Tuning an antibody against a SnoaL-like protein

The target is a SnoaL-like domain-containing protein from Streptosporangiales. The site in question runs across several strands, their loops and a helical stretch, and it combines a cluster of charged residues with a more hydrophobic patch.

Target sequence: MTSLNFSRLHPALDRQLAALAARDLDGLLANYSPDAVVVRFDRTADGEAEIREMFADYMALEPELVELVHYAETDDVIFYRAVMSLAGTAYCTLGTLVLREGRIWRQTAAVETG

The binder is an antibody Fv, made of the variable domains of a heavy chain (HC) and a light chain (LC).

Starting design: VH: QVQLQESGPGLVKPSETLSLTCTVSGFSITRYWIHWVRQAPGKGLEWLGVIETGGRTNYNTPFTSRLTISVDTSKNQFSLKLSSVTAADTAVYYCARWDFSKLDHWGQGTLVTVSS VL: EIVLTQSPDFQSVTPKEKVTITCRASQSVSLFLHWYQQKPDQSPKLLIKHASVLASGIPSRFSGSGSGTDFTLTINSLEAEDAATYYCQQGYSQLITFGQGTKLEIK

Predicted starting complex, target first:
Amino acid sequence: MTSLNFSRLHPALDRQLAALAARDLDGLLANYSPDAVVVRFDRTADGEAEIREMFADYMALEPELVELVHYAETDDVIFYRAVMSLAGTAYCTLGTLVLREGRIWRQTAAVETG
Amino acid sequence: QVQLQESGPGLVKPSETLSLTCTVSGFSITRYWIHWVRQAPGKGLEWLGVIETGGRTNYNTPFTSRLTISVDTSKNQFSLKLSSVTAADTAVYYCARWDFSKLDHWGQGTLVTVSS
Amino acid sequence: EIVLTQSPDFQSVTPKEKVTITCRASQSVSLFLHWYQQKPDQSPKLLIKHASVLASGIPSRFSGSGSGTDFTLTINSLEAEDAATYYCQQGYSQLITFGQGTKLEIK
């Protein structure tokens, strides 16, 4: 069982999942450092404005967590593989969150497509 | 503000090499993939290829032997070279920025005519 | 290669009419189907992303639907400035492709 009880996940990941579920873009951005960088294979978002634009596009796909497949953490690094529903279609996603002072400072993300 | 602008010679002789540049501003050239697309007069859009942020390229199959796409980060420029051109290569050439499966910003295009 | 086939190739339309354009993919492209508008002598402009999401600044008279292989672009009340050629594009494969285009003209 991959329980989504926030007491079992790093608080930073819990906040991310809650903001995504609520479609709360402002709440999502509050989890990031002002100088955060998000890296995908095809795009890098640097700082609040670019990260906001990236996640506004993502949120338009109505993302929902279906299953947390793999999960590892330290105090300041979170590594996950998850199945996400995007507009009703399931996708495997992979990502790392690196934290600084409780906020996301660096992040990688990938969506695996066929 | 995101901008892409193509430039190059408007006229190229048959059998020679077509050479274009795409100058970008409003985003970092190292953070996005760039695609090249062309459109022959009165025809539809034809994808040519892509250059990834690490410099890897993928070309549409008909062009693999003639097409080179490259990047010069010091000049904020992408380049396209198409060798051994014929009249069939007459087209408007576009560069466009990739974002998660789609081309979100396009240059204005530059017409290249292949004529003797 | 994923082939995208649009219908119709051409349509002459009257302002305020509802217009429907279709795009059929030769295999599933999931939601990675996008629509572009190209006005005469202009570059293409992203109109609808991910089958159904309006791009920034696009009027609400435009809408999109579909997933998998069958997609539809709808203009609910056509305006004169909507005279253009419309293209679908799939980004499911790393070798992207475009539909052949649908030209709309005003009567």

Antibody residues carry an HC or LC label, and unlabelled residues belong to the target. Numbering runs sequentially along each chain and follows no antibody scheme. Every structure and outcome here is computed, and none has been checked by experiment. Each step mutates the running best, initially the starting design, and is compared with it.

Step 1. What does HC R31H + LC F32L do? HC Arg31, in CDR-H1, shares a backbone hydrogen bond with Thr44 and forms salt bridges with Asp46 and Glu50. LC Phe32, in CDR-L1, rests against Tyr91 and Thr113.

Result: Predicted affinity increases greatly, and both mutations are carried forward. HC His31 gives up the salt bridges but keeps the backbone pairing and adds a hydrogen bond to the Thr44 backbone. LC Leu32 still touches Thr113. Smaller side chains may fit better, though this step cannot divide the credit.

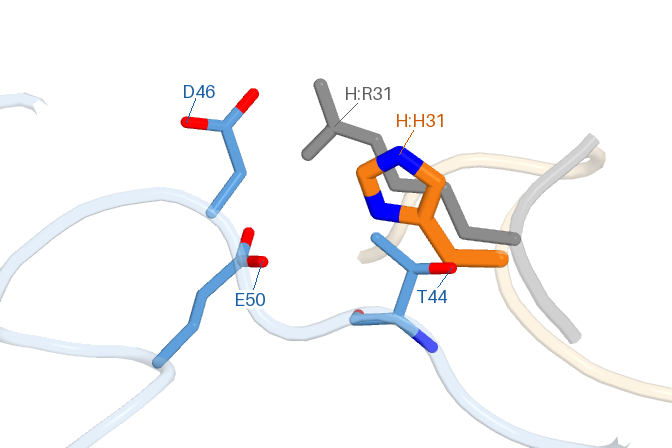
HC R31H beside Thr44, Asp46 and Glu50, with the old side chain gray, the new one orange and target residues blue. Here and below, any dashes link polar atoms that lie close in one sampled model; only those that persist from model to model count as bonds in the text.

Step 2. How does LC S30E + Y92K fare? LC Ser30, in CDR-L1, hydrogen-bonds to Tyr91, and LC Tyr92, in CDR-L3, lies against Gly114.

Result: The modelled interaction gets stronger, making this the running best. LC Glu30 keeps the bond to Tyr91, while LC Lys92 finds no lasting partner. LC Leu31 shifts from Thr89 to Leu86, and HC Trp98 loses its hydrogen bond to Asp42. These contacts do not readily explain the gain.

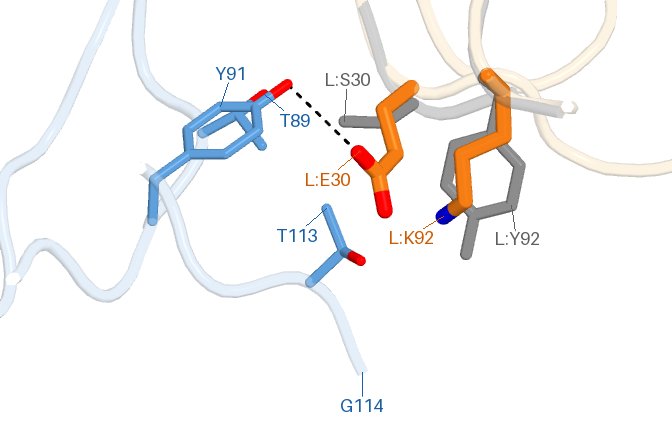
LC S30E + Y92K with target Thr89, Tyr91, Thr113 and Gly114.

Step 3. What about HC F100Y + LC K49Y? HC Phe100, in CDR-H3, contacts Val111 and bonds to Asp42 through its backbone. LC Lys49, a framework residue, forms a salt bridge with Asp57.

Result: The design is predicted to bind much more weakly and is dropped. HC Tyr100 preserves the old contacts, but LC Tyr49 only grazes Asp57 and Ala60, and LC Glu30 loses its bond to Tyr91. The missing salt bridge is a plausible cause, although a hydroxyl in hydrophobic surroundings could also cost something.

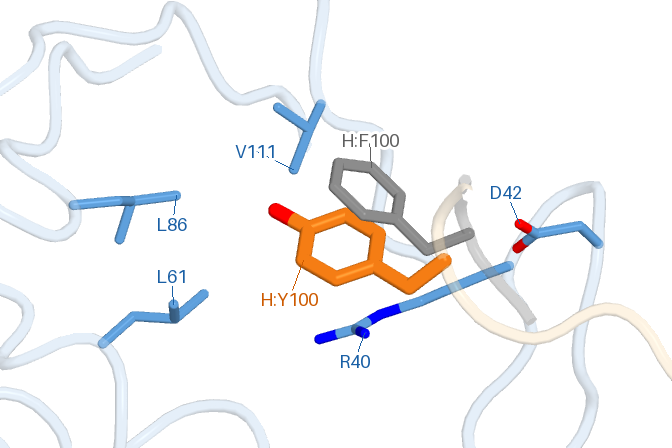
HC F100Y with target Arg40, Asp42, Leu61, Leu86 and Val111.

Step 4. What happens with HC H31S + LC L31I? HC His31 pairs with the Thr44 backbone, and LC Leu31, in CDR-L1, sits against Leu86 and Tyr91.

Result: Predicted affinity is about unchanged, so the running best stays. HC Ser31 holds the backbone pairing. LC Ile31 keeps the packing and adds a backbone hydrogen bond to Tyr91. The mutations could each be neutral, or they could cancel.

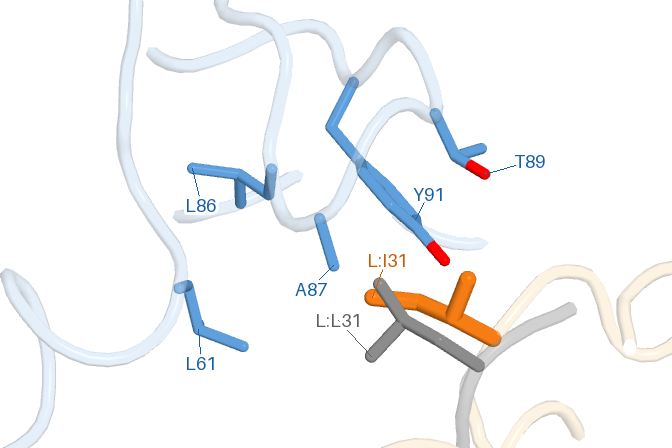
LC L31I with target Leu61, Leu86, Ala87, Thr89 and Tyr91.

Step 5. Where does HC Y32L + LC L32F lead? HC Tyr32, in CDR-H1, lies against Arg43 and hydrogen-bonds to it. LC Leu32 now just brushes Tyr91.

Result: Predicted affinity decreases sharply, and neither mutation is kept. LC Phe32 settles against Tyr91, but HC Leu32 has no stable contact, and HC His31 loses its backbone bond to Thr44. Leucine offers arginine neither a ring nor a hydroxyl, which may loosen CDR-H1, though the restored phenylalanine may share the blame.

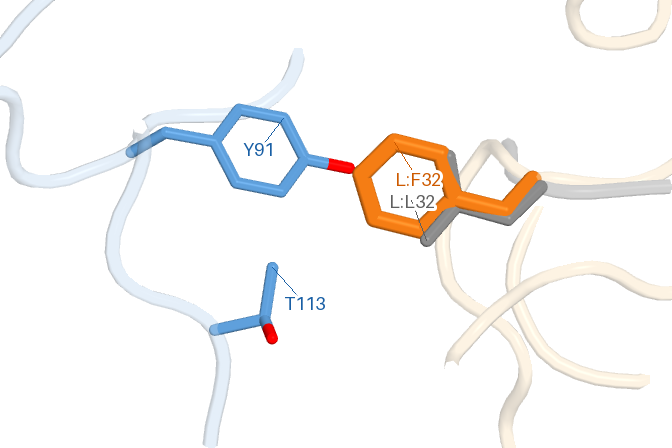
LC L32F with target Tyr91 and Thr113.

Step 6. What comes of HC H31L + LC E30I? Hydrophobic side chains replace HC His31, which pairs with Thr44, and LC Glu30, which hydrogen-bonds to Tyr91.

Result: The modelled interaction gets far weaker, and the pair is discarded. The antibody cannot be placed reliably, so there are no new contacts to read. One or both positions may prefer a polar residue.

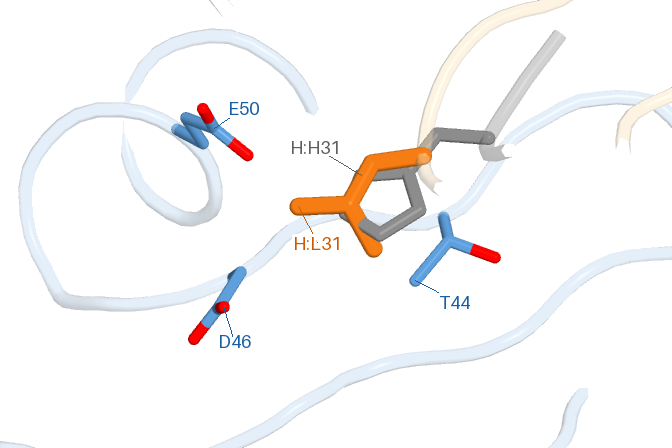
HC H31L with target Thr44, Asp46 and Glu50.

Step 7. How does HC D99E + LC V53M compare? HC Asp99, in CDR-H3, forms salt bridges with Arg40 and Arg43 while sitting near the like charges of Asp42 and Asp57. LC Val53, in CDR-L2, hardly reaches Ala60 and Leu61.

Result: Predicted affinity decreases by a large margin, leaving the running best in place. HC Glu99 retains the salt bridges, LC Met53 meets Ala60, and LC Leu31 slips off Leu86. The contacts hardly account for so large a loss, though either longer side chain might disturb the fit.

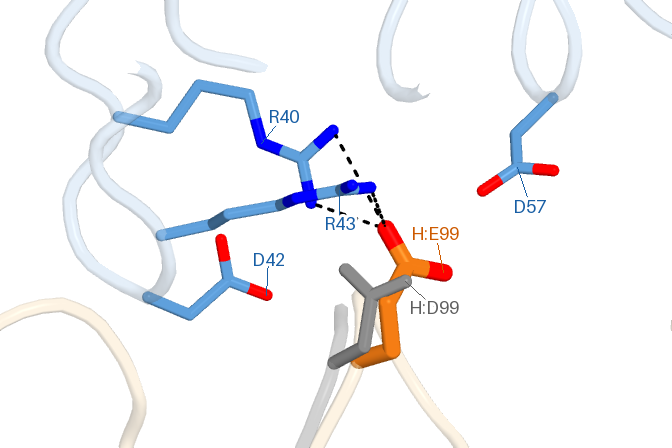
HC D99E with target Arg40, Asp42, Arg43 and Asp57.

Step 8. What does HC D99E + LC E30W do? This lengthens the acid facing Arg40 and Arg43 and puts a bulky ring where LC Glu30 bonds to Tyr91.

Result: This design is predicted to bind far more weakly and is set aside, with no trustworthy model of the complex. HC D99E has now appeared in two large losses, which casts suspicion on it without isolating it.

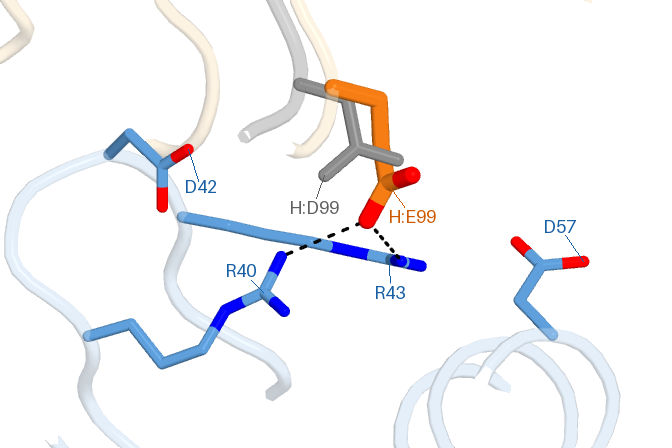
HC D99E among target Arg40, Asp42, Arg43 and Asp57.

Step 9. What does HC H31R do alone? It restores the starting arginine where HC His31 touches Thr44 and pairs with its backbone.

Result: The modelled interaction gets weaker, so histidine stays. The salt bridges to Asp46 and Glu50 return and HC Lys102 gains one with Asp57, while LC Glu30 loses its bond to Tyr91. The ion pairs may not repay the cost of ordering a long side chain and stripping away its water. This suggests HC R31H contributed to the gain in step 1.

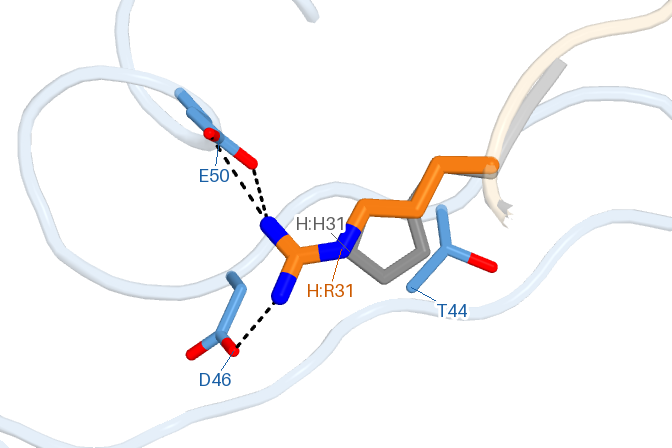
HC H31R with target Thr44, Asp46 and Glu50.

Step 10. How does LC V53I fare? It adds a carbon to LC Val53, which only skims Ala60 and Leu61.

Result: Predicted affinity holds roughly steady, and valine is retained. LC Ile53 makes firmer contact with Leu61, but a little extra packing here seems to matter little.

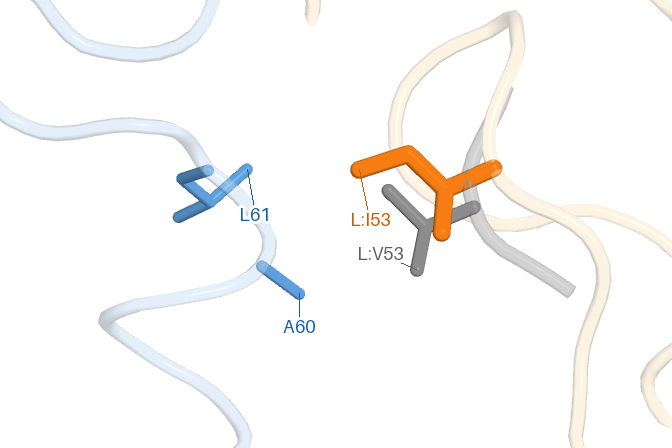
LC V53I with target Ala60 and Leu61.

Step 11. What about HC W33R + D99W? HC Trp33, in CDR-H1, covers Phe41 and Asp42 and hydrogen-bonds to the Phe41 backbone. HC Asp99 pairs with Arg40 and Arg43.

Result: Predicted affinity decreases steeply, and the pair is dropped. No dependable binding geometry emerges. Removing an aromatic contact and an acid while adding positive charge near the target's arginines could all hurt, but the effects cannot be separated.

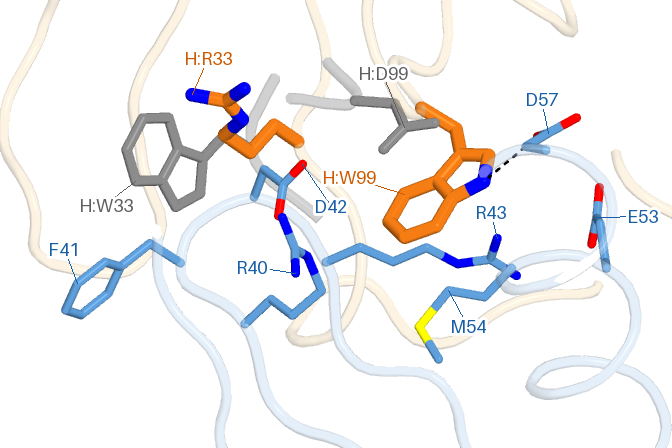
HC W33R + D99W with target Arg40, Phe41, Asp42, Arg43 and Asp57.

Step 12. What does LC L31I do alone? It moves the side-chain branch closer to the backbone where LC Leu31 contacts Leu86 and Tyr91.

Result: The design is predicted to bind more tightly and becomes the running best. LC Ile31 keeps those contacts, reaches Ala87 and bonds to Tyr91 through its backbone, while HC Trp98 regains its bond to Asp42. Isoleucine's shape probably suits this hydrophobic patch better. By implication, HC H31S offset the benefit in step 4.

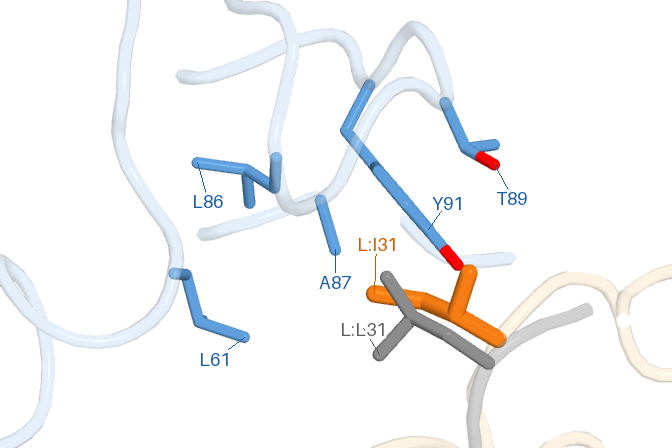
LC L31I beside target Leu61, Leu86, Ala87, Thr89 and Tyr91.

Step 13. What happens with HC D99W + LC I31F? Aromatic rings replace HC Asp99, the partner of Arg40 and Arg43, and LC Ile31, which touches Leu86, Ala87 and Tyr91.

Result: The modelled interaction gets weaker, and neither mutation is carried forward. HC Trp99 spreads over Arg40, Asp42, Arg43 and Met54 and hydrogen-bonds to Asp57. LC Phe31 adds Leu61 but loses the backbone bond to Tyr91, and HC Phe100 moves from Val111 to Leu61. Broader packing apparently cannot replace the lost salt bridges and hydrogen bond.

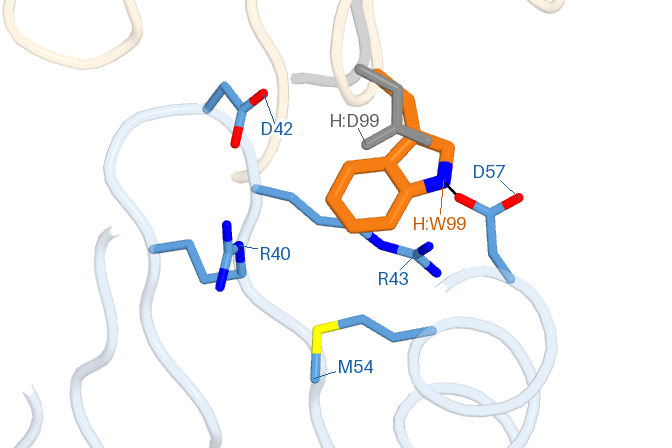
HC D99W with target Arg40, Asp42, Arg43, Met54 and Asp57.

Step 14. Where does HC T53S lead? HC Thr53, in CDR-H2, makes only glancing contact with Phe41.

Result: There is essentially no change in predicted affinity, and threonine stays. HC Ser53 touches Phe41 just as lightly, so the methyl group seems to contribute little.

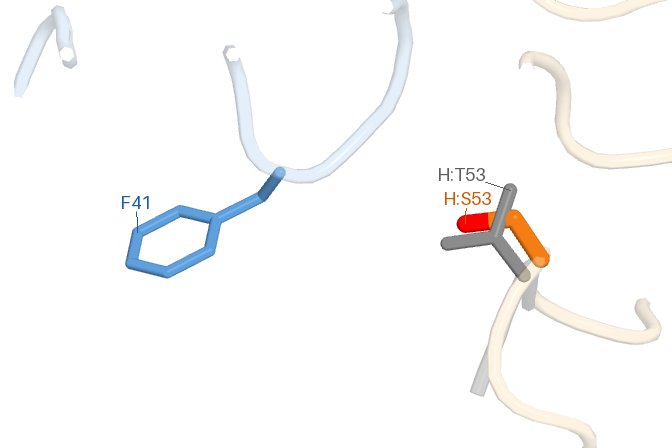
HC T53S with target Phe41.

Step 15. What comes of HC D99H? A mostly neutral ring replaces the acid that pairs with Arg40 and Arg43 and lies near Asp42 and Asp57.

Result: Predicted affinity decreases, so aspartate is kept. HC His99 hydrogen-bonds to Arg43 and touches Asp57, and HC Lys102 pairs with Asp57, but the salt bridges to the arginines are gone. Their attraction probably outweighs repulsion from the nearby acids. Together with the glutamate and tryptophan variants, this points to a side chain that is both short and negative.

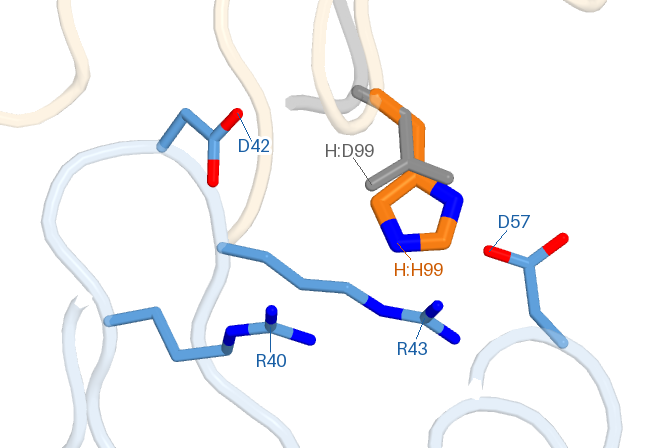
HC D99H with target Arg40, Asp42, Arg43 and Asp57.

Step 16. How does LC E30K compare? It reverses the charge of LC Glu30, which rests on Tyr91 and hydrogen-bonds to it.

Result: The modelled interaction is about as strong as before, and glutamate remains. LC Lys30 lies along Thr89 and Tyr91 and bonds to the Ala90 backbone. Hydrogen bonding seems to matter more here than the sign of the charge.

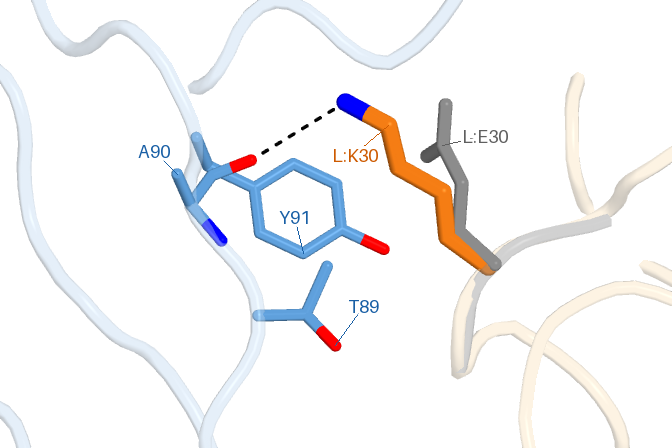
LC E30K with target Thr89, Ala90 and Tyr91.

The best design overall comes from step 12. It carries HC R31H and LC S30E + L31I + F32L + Y92K, has a confidently modelled interface, and is predicted to bind much more tightly than the start.

Final design: VH: QVQLQESGPGLVKPSETLSLTCTVSGFSITHYWIHWVRQAPGKGLEWLGVIETGGRTNYNTPFTSRLTISVDTSKNQFSLKLSSVTAADTAVYYCARWDFSKLDHWGQGTLVTVSS VL: EIVLTQSPDFQSVTPKEKVTITCRASQSVEILLHWYQQKPDQSPKLLIKHASVLASGIPSRFSGSGSGTDFTLTINSLEAEDAATYYCQQGKSQLITFGQGTKLEIK

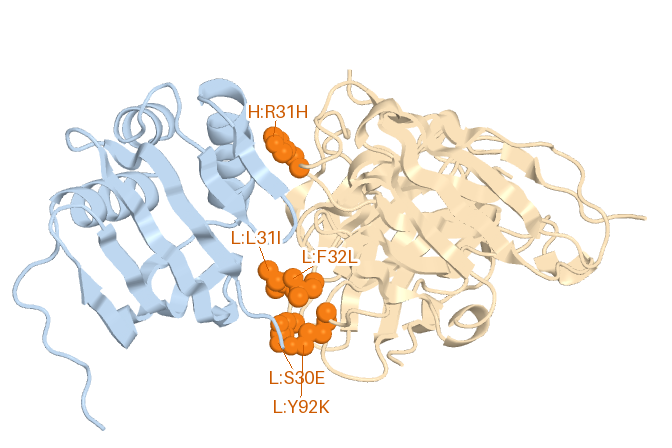
The final complex, with the target pale blue, the antibody pale orange and side chains that differ from the start as orange spheres.

At this target's charged cluster, the predictions favor a short acid, HC Asp99, facing Arg40 and Arg43. Aromatic residues surround it: HC Tyr32 on Arg43, HC Trp33 on Phe41, HC Trp98 on Asp42 and HC Phe100 on Val111, though none was mutated alone. Beside Thr44, HC His31 does better than arginine and apparently serine. At the hydrophobic patch, the favored arrangement has the branched LC Ile31 against Leu86, Ala87 and Tyr91, flanked by LC Leu32 and a long polar residue of either charge at LC position 30. LC Lys49 supplies a positive charge for Asp57.

Small changes at position 53 of either chain make little predicted difference. The predictions argue against replacing HC Asp99 and, on the less certain evidence of paired mutations, against removing the CDR-H1 aromatics or LC Lys49, or making LC position 30 hydrophobic.